Substitutions in a minibinder against a bacterial tRNA methyltransferase

The target was bacterial tRNA (guanine-N(1)-)-methyltransferase, which methylates a guanine beside the tRNA anticodon. Its site was a surface of helices and loops, with nonpolar side chains lying among charged ones. All structures and binding effects described here were computed, and none has been tested by experiment.

Target sequence: MRIDILTLFPDTLGDVLSESILGRAQERGYISIEAHQIRDYTANKQNQVDDYPYGGGRGAIMQADPLYRCWEAVCDEAGGAVHTVYLSPCGHTFKQADAIRLSKLDNLILVQRFIDECVDEEISVGDFVLTGGEIAAMAVTDAVCRMVPGVLADPECFEDESHFNGLLEYPQYSRPAVWHGRAVPEILLSGNHEKVRQWRRKQALRRTRARRPDMYAQLDLSSKQDKKLLKEMEAEDREQAGNSENMGAGE

Starting binder, 68 residues in three helices: SAEEIEAEMQEVLKGLMDLYLFAQDQALTAEYAKPIFERYKKENAKSPEAKEYGQQVIDQFLAIIRNQ

Folding the sequences together gives this model.
């Protein structure tokens, strides 16, 4: 499944959506998520104007629209049927059934402004008057991608939700004992996005080392940042080994 | 400047998005997630504009979580 997000803020969405479970799912090939900068389509106007027929002004105006041109480029890259969702407060309320339905598509396009004749569906996740469509794009992308088989760590748990007709919410109670016993990682509260990125990469390295030592051995970890993370991991491993007699909790 | 305020608002949005995804991964209720989001805003949104924006983002994230 491919999801394309047409936005003025692709870096914010790209950073957030590439580092979590969604980042893992993309690396494993279950999904593809790409955020596209609409501004990149403002510069090439000469050929669009030259094709403008007298009396057909709407066609030439639409072809000059940077959002339409971004959409057209994404459609060309998809090479097949696309489904374009306009994320609007006025759309129908987004529900679990919509996430399941949309997760079965090959190509989903999320836009933050109406494009006449291009929009297939209008969806609302709430009132976003002052935040733009980035919140809606992130929330819809996350919810849809979690319904794609293999994205969650437990495909059997996901399949059990599908056997209950997908009308049940994802079971919050499968995790209460974990989050009741865990504080929010203080790094996520720090406001330091570079440290958050480094912390997330360290967690991914630890998980790969523990679960797939074959893949871990093949990683290119020669960068200055990765060498620093490896040194931190080694120091933390020594400290945890010293503390294991006192903790008794799973690590 | 207006550019500095807009940059601050985008950084606050990014941090709250990170916490939203954490809340979804941990299946937090809105009531449990609310103090986490508000602590982030208190510690990281400095300008009045960023505080107001951050609160609007928090209210929207909590509404999404409540509707699940």
């Amino acid at each position: 499944m491919r999801i394309d997000i047409l936005t003025l803020f692709p870096d914010t969405l790209g950073d957030v959506l590439s580092e979590s479970i969604l980042g893992r799912a993309q690396e494993r090939g279950y999904i593809s998520i790409e955020a596209h900068q609409i501004r990149d389509y403002t510069a090439n106007k000469q050929n669009q104007v030259d094709d403008y027929p007298y009396g057909g002004g709407r066609g030439a105006i639409m072809q000059a629209d940077p959002l339409y041109r971004c959409w057209e480029a994404v459609c060309d890259e998809a090479g097949g049927a696309v489904h374009t969702v306009y994320l609007s407060p006025c759309g129908h309320t987004f529900k679990q059934a919509d996430a399941i339905r949309l997760s079965k598509l090959d190509n989903l396009i999320l836009v933050q402004r109406f494009i006449d004749e291009c929009v297939d569906e209008e969806i609302s996740v709430g009132d976003f008057v002052l935040t733009g469509g980035e919140i809606a794009a992130m929330a819809v992308t996350d919810a849809v991608c979690r319904m794609v088989p293999g994205v969650l760590a437990d495909p059997e748990c996901f399949e059990d939700e599908s056997h209950f007709n997908g009308l049940l919410e994802y079971p919050q109670y499968s995790r209460p004992a974990v989050w009741h016993g865990r504080a929010v990682p203080e790094i996520l509260l720090s406001g330091n996005h570079e440290k958050v990125r480094q912390w997330r990469r360290k967690q991914a390295l630890r998980r790969t080392r523990a679960r797939r030592p074959d893949m871990y051995a093949q990683l290119d970890l020669s960068s200055k940042q990765d060498k620093k993370l490896l040194k931190e991991m080694e120091a933390e491993d020594r400290e945890q080994a010293g503390n294991s007699e006192n903790m008794g909790a799973g690590e | 400047s207006a550019e500095e305020i807009e940059a601050e608002m985008q950084e606050v949005l990014k941090g709250l998005m990170d916490l939203y995804l954490f809340a979804q991964d941990q299946a937090l209720t809105a009531e449990y997630a609310k103090p986490i989001f508000e602590r982030y805003k208190k510690e990281n949104a400095k300008s009045p504009e960023a505080k107001e924006y951050g609160q609007q983002v928090i209210d929207q994230f909590l509404a999404i979580i409540r509707n699940q």

The first candidate carried D18V, in binder helix 1, where the aspartate formed a salt bridge with target R200. The result was a large predicted loss. The binder could no longer be placed reliably, which suggested that the starting arrangement depended on a charge pair that valine could not supply.

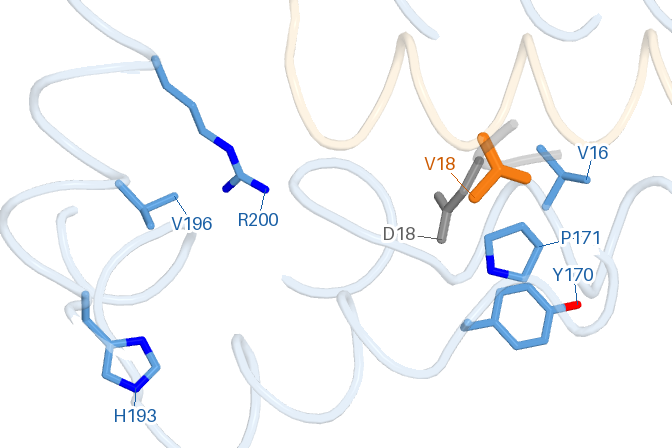
D18V, with the old side chain gray, the new one orange and target residues, including H193, V196 and R200, blue. Here and below, any dashes link polar atoms that lie close in one sampled model; some don't hold up in repeat predictions, and the text doesn't count them.

In helix 3, I64R replaced an isoleucine that rested against target loop residues V125 and F128. A large loss was predicted, and no dependable binding mode emerged. Arginine probably fitted poorly because burying its charge among nonpolar groups means giving up water with little in return.

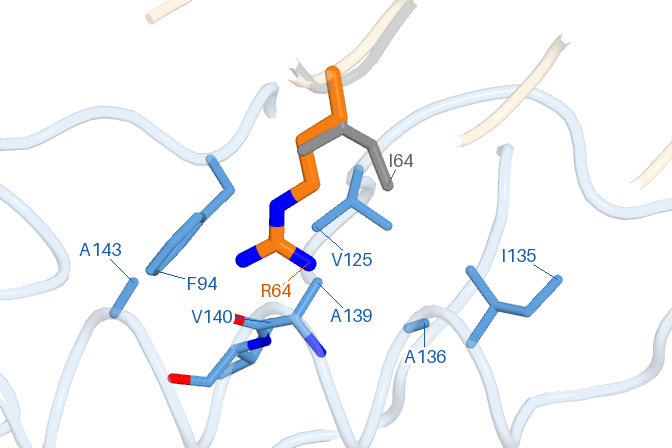
I64R laid onto the earlier design's pose, near target V125, I135 and A139.

Binder Y20, in helix 1, lay against target helix residues M138 and A139 before the substitution Y20I. This candidate suffered a large predicted loss, with its position on the target uncertain. Isoleucine kept a nonpolar surface, so the missing property was probably the ring's reach or flat shape.

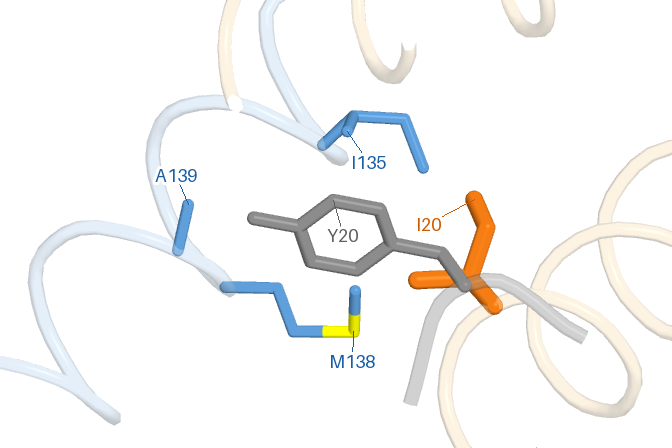
Y20I beside target I135, M138 and A139.

L28K altered the loop after helix 1, where leucine leaned on target W179. It brought a large predicted loss and left the docking unresolved. Either removing the leucine or introducing a long, charged side chain could have been responsible.

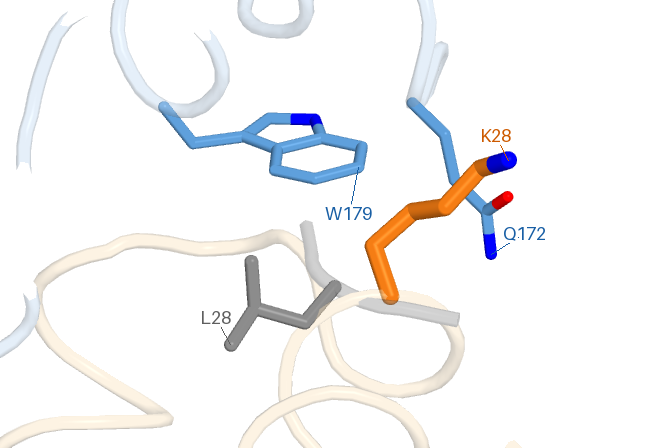
L28K laid onto the earlier design's pose, with target Q172 and W179.

Back in helix 1, L21H changed a leucine nestled among target V16, M138 and D142. The predicted loss was large. No trustworthy contacts could be assigned, but a rigid, polar ring was plausibly a poor match for the valine and methionine.

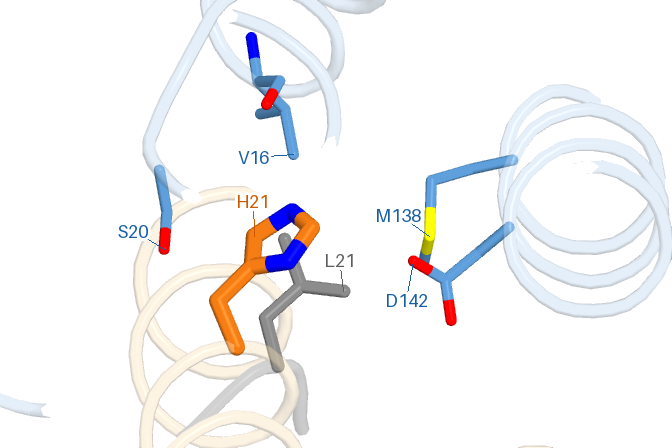
L21H among target V16, S20, M138 and D142.

L21V put a smaller nonpolar side chain in place of that same leucine, against the same target residues. It gave a predicted loss, milder than with histidine, and the placement was again doubtful. Valine presumably offered suitable chemistry but was too short to fill the space.

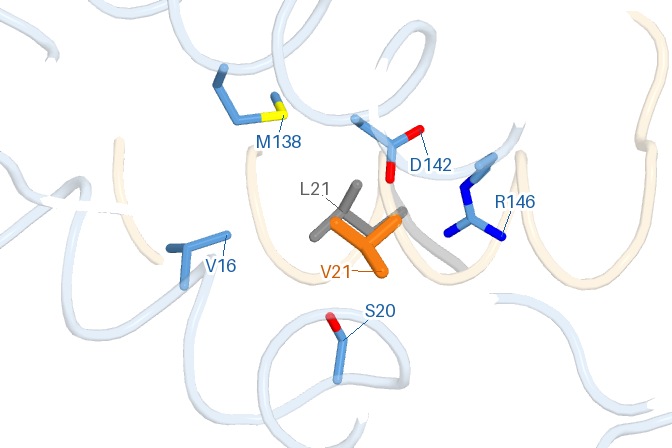
L21V with target V16, M138, D142 and R146.

With L28G, the binder's loop gave up the side chain that had met target W179. Predicted binding was essentially unchanged, and the substitution was not kept. Glycine only grazed the tryptophan, while binder Q26 came to lie against it, perhaps compensating. The leucine thus seemed dispensable, pointing to lysine itself as the earlier problem.

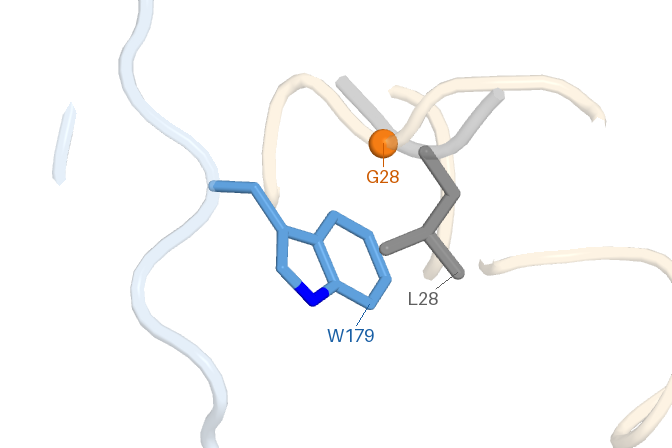
L28G next to target W179.

Q26E placed a negative charge at the end of helix 1, where glutamine made glancing contact with target R175. Despite the prospect of a salt bridge, a large predicted loss followed. The complex had no well-defined arrangement, and the original contact did not explain such sensitivity.

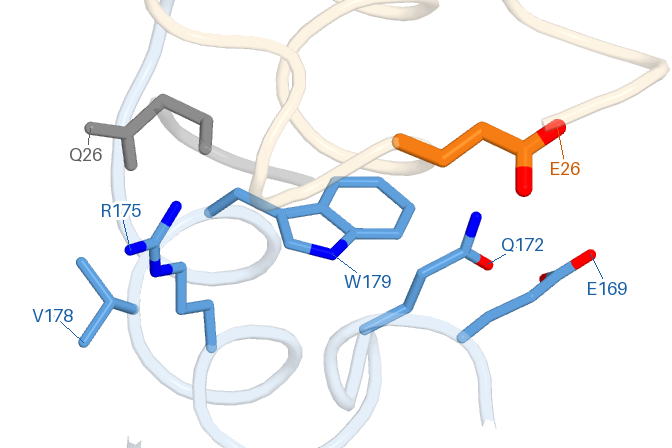
Q26E laid onto the earlier design's pose, near target E169, R175 and W179.

F22K exchanged a helix 1 phenylalanine, seated against target V184, P185 and L188, for lysine. It produced a large predicted gain and became the best design so far. The lysine had no consistent partner, but the binder shifted: its E11 lost a hydrogen bond to target H193, and its L19 and I36 left target L189 and V184, respectively. Removing the ring may have released the binder to settle more favorably, although the contacts alone did not account for the gain.

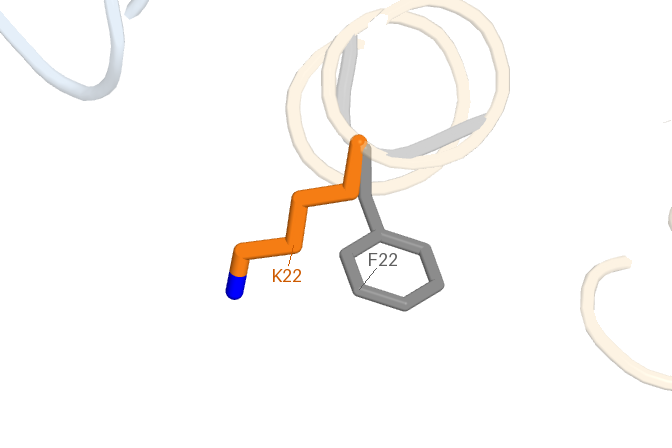
F22K with the old binder laid onto the new pose and no target residue close enough to draw.

With K22 in place, Q10F changed a helix 1 glutamine that touched target F9 and hydrogen-bonded to target T12. The outcome was a large predicted loss, without a convincing bound position. Phenylalanine could not make that hydrogen bond, and its bulk may also have been hard to accommodate.

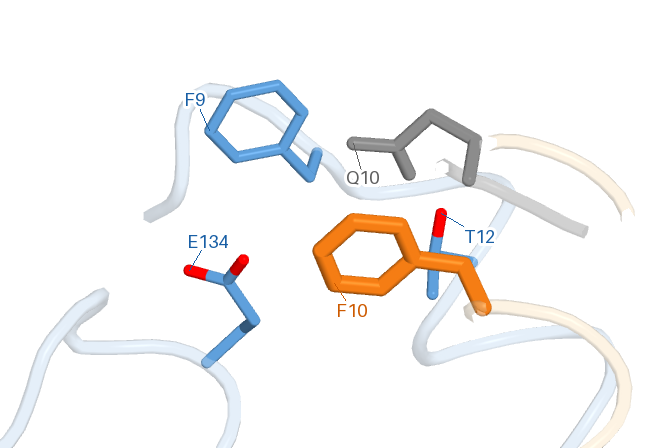
Q10F laid onto the earlier design's pose, with target F9, T12 and E134.

D18I revisited the helix 1 aspartate, which in the shifted binder sat near the like charge of target E19. A predicted gain made F22K+D18I the best design so far. Isoleucine lay against target V16 and E19, while the binder moved again and its M17 parted from target I135. Relief of repulsion and added nonpolar contact were the likely benefits. The contrast with valine probably reflected the setting, since that earlier substitution had removed a salt bridge.

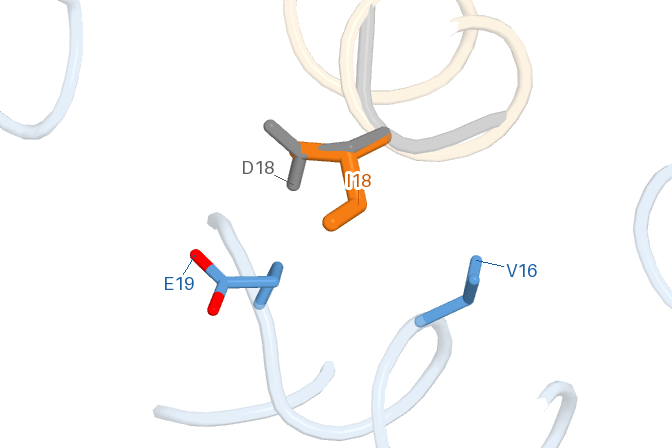
D18I by target V16 and E19, with the old binder laid onto the new pose.

In helix 2, Y32E replaced a tyrosine that only brushed target R197. There was no clear predicted gain or loss, so tyrosine stayed. In a shifted pose, the glutamate formed salt bridges with target R207 and R211, and binder A27 also contacted both. The cost of taking these charges out of water may have offset their attraction.

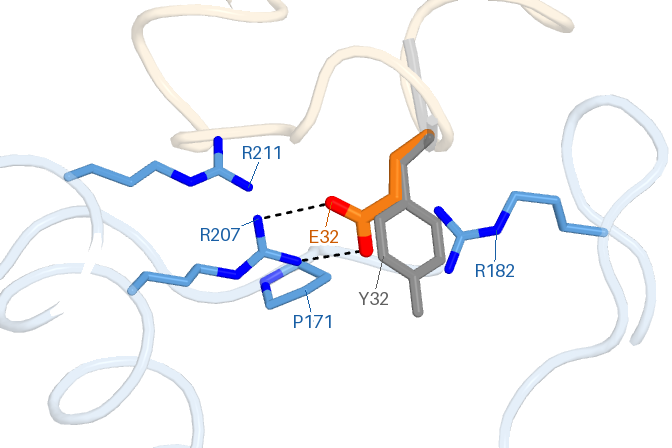
Y32E near target R207 and R211, with the old binder laid onto the new pose.

R39V, also in helix 2, removed an arginine that had paired with target E186 at the start but now had no lasting partner. Predicted binding held about level, and the candidate was set aside. The pose moved, but valine found no partner either, suggesting that this position now contributed little.

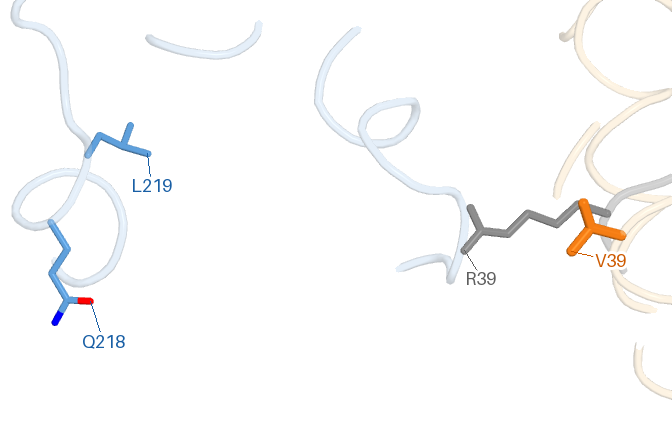
R39V with target Q218 and L219.

I18K introduced a positive charge where the binder's isoleucine met target V16 and E19. The predicted effect was neutral, and isoleucine was retained. As the binder shifted, lysine kept both contacts and added salt bridges to target D15 and E19. Its hydrocarbon stem apparently stood in for isoleucine, so packing and the absence of a negative charge seemed to matter more than charge pairing.

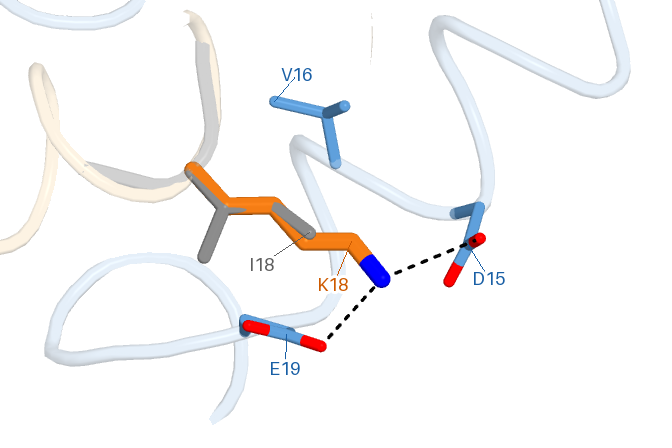
I18K by target D15, V16 and E19, with the old binder laid onto the new pose.

Y53S shortened a helix 3 tyrosine that lightly touched target loop residues L130 and T131. This caused a large predicted loss. Serine made no persistent contact, and the binder was displaced. So light a contact hardly explained the effect; the ring may also have supported the binder's own helices or their orientation on the target.

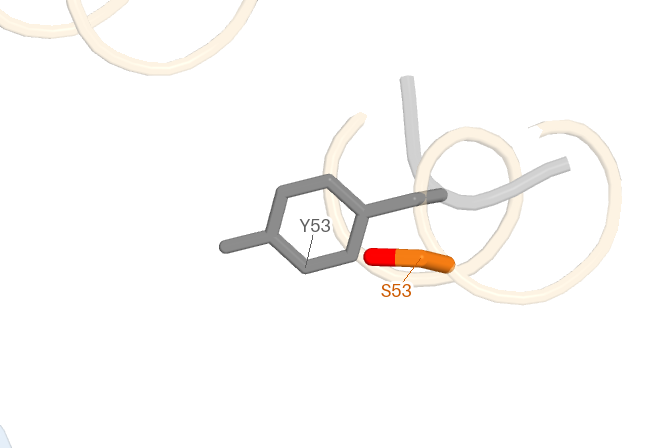
Y53S with the old binder laid onto the new pose and no target residue within drawing range.

L21F enlarged the helix 1 leucine that still sat among target V16, M138 and D142. The prediction was a large loss. Phenylalanine kept those neighbors and reached target L22, but the pose changed. Taken with histidine and valine, this suggested a space suited to leucine's size and shape, where a ring forced an unfavorable adjustment.

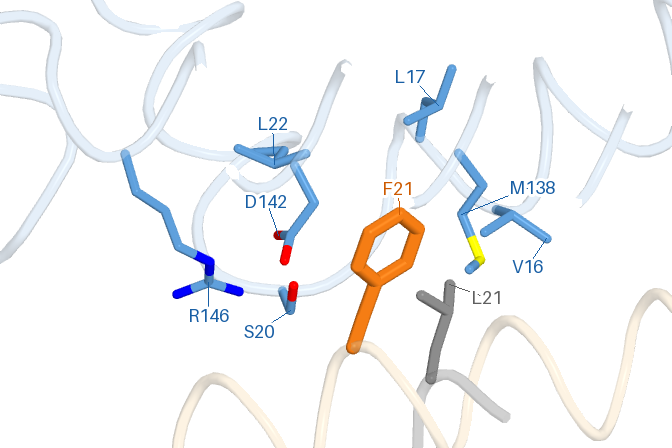
L21F among target V16, L22, M138 and D142.

F61L made the opposite exchange in helix 3, where phenylalanine pressed against target I135 and M138. It yielded a predicted gain, and F22K+D18I+F61L became the best design so far. Leucine only skimmed those residues, but binder M17 regained its contact with target I135. The smaller side chain may have let the surrounding interface close up.

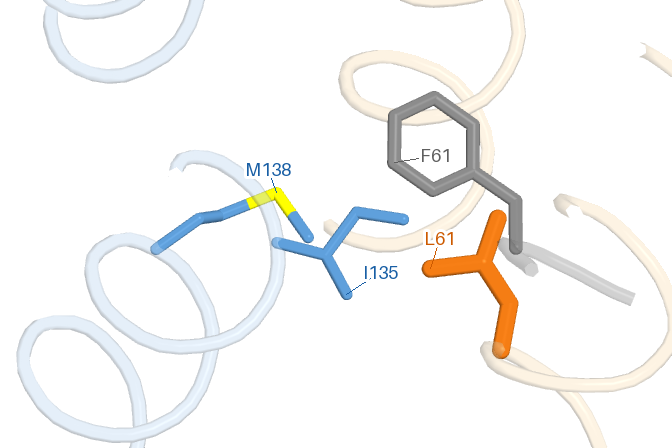
F61L beside target I135 and M138.

T29S removed a methyl group from a binder loop residue in marginal contact with target R175. It made no appreciable difference to predicted binding and was not carried forward. Serine had no regular partner, and the backbone of binder L21 lost a hydrogen bond to target R146, apparently at little cost.

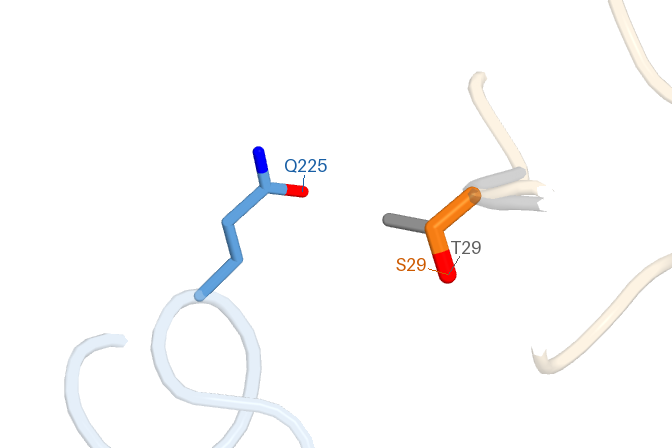
T29S with target Q225, the old binder laid onto the new pose.

The best design overall was F22K+D18I+F61L, with a confidently modeled interface and a large predicted gain over the start.

Its sequence: SAEEIEAEMQEVLKGLMILYLKAQDQALTAEYAKPIFERYKKENAKSPEAKEYGQQVIDQLLAIIRNQ

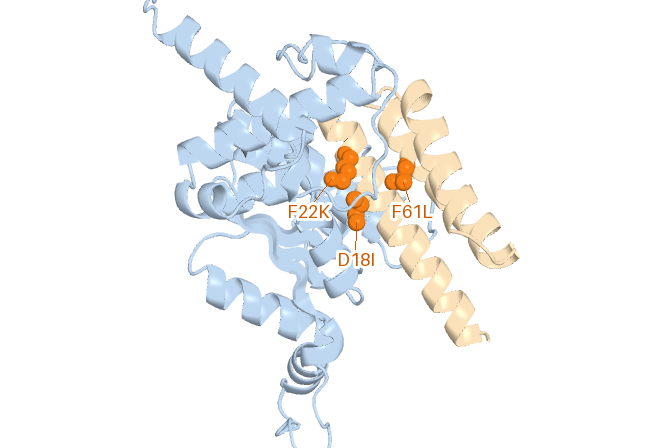
The whole final complex, with the target pale blue, the binder pale orange and the side chains from F22K+D18I+F61L as orange spheres.

The predictions favored a nonpolar face on binder helix 1, with L13, M17, I18, Y20 and L21 covering the target helices around V16, I135 and M138. Leucine was preferred at position 21, and tyrosine over isoleucine at 20. Helix 3 extended the interface onto target F128, L130 and T131 through Y53, Q56, Q60 and I64, faring better with a ring at 53, a nonpolar side chain at 64 and leucine rather than phenylalanine at 61.

Polar contacts bordered this core, joining binder Q10 to target T12, binder K14 to target D15, and binder D25 to target S20 and R146. Lysine was favored over phenylalanine at binder position 22; in the final model it met target E159 and F164, though its predicted gain had appeared without those contacts. With K22 present, position 18 suited isoleucine or lysine better than aspartate. The predictions disfavored rings at binder positions 10 and 21, glutamate at 26, lysine at 28 and arginine at 64, although positions 20, 26, 28 and 64 were varied only in the starting pose. Overall, they favored well-fitted side chains and the removal of a charge repulsion over added bulk or extra salt bridges.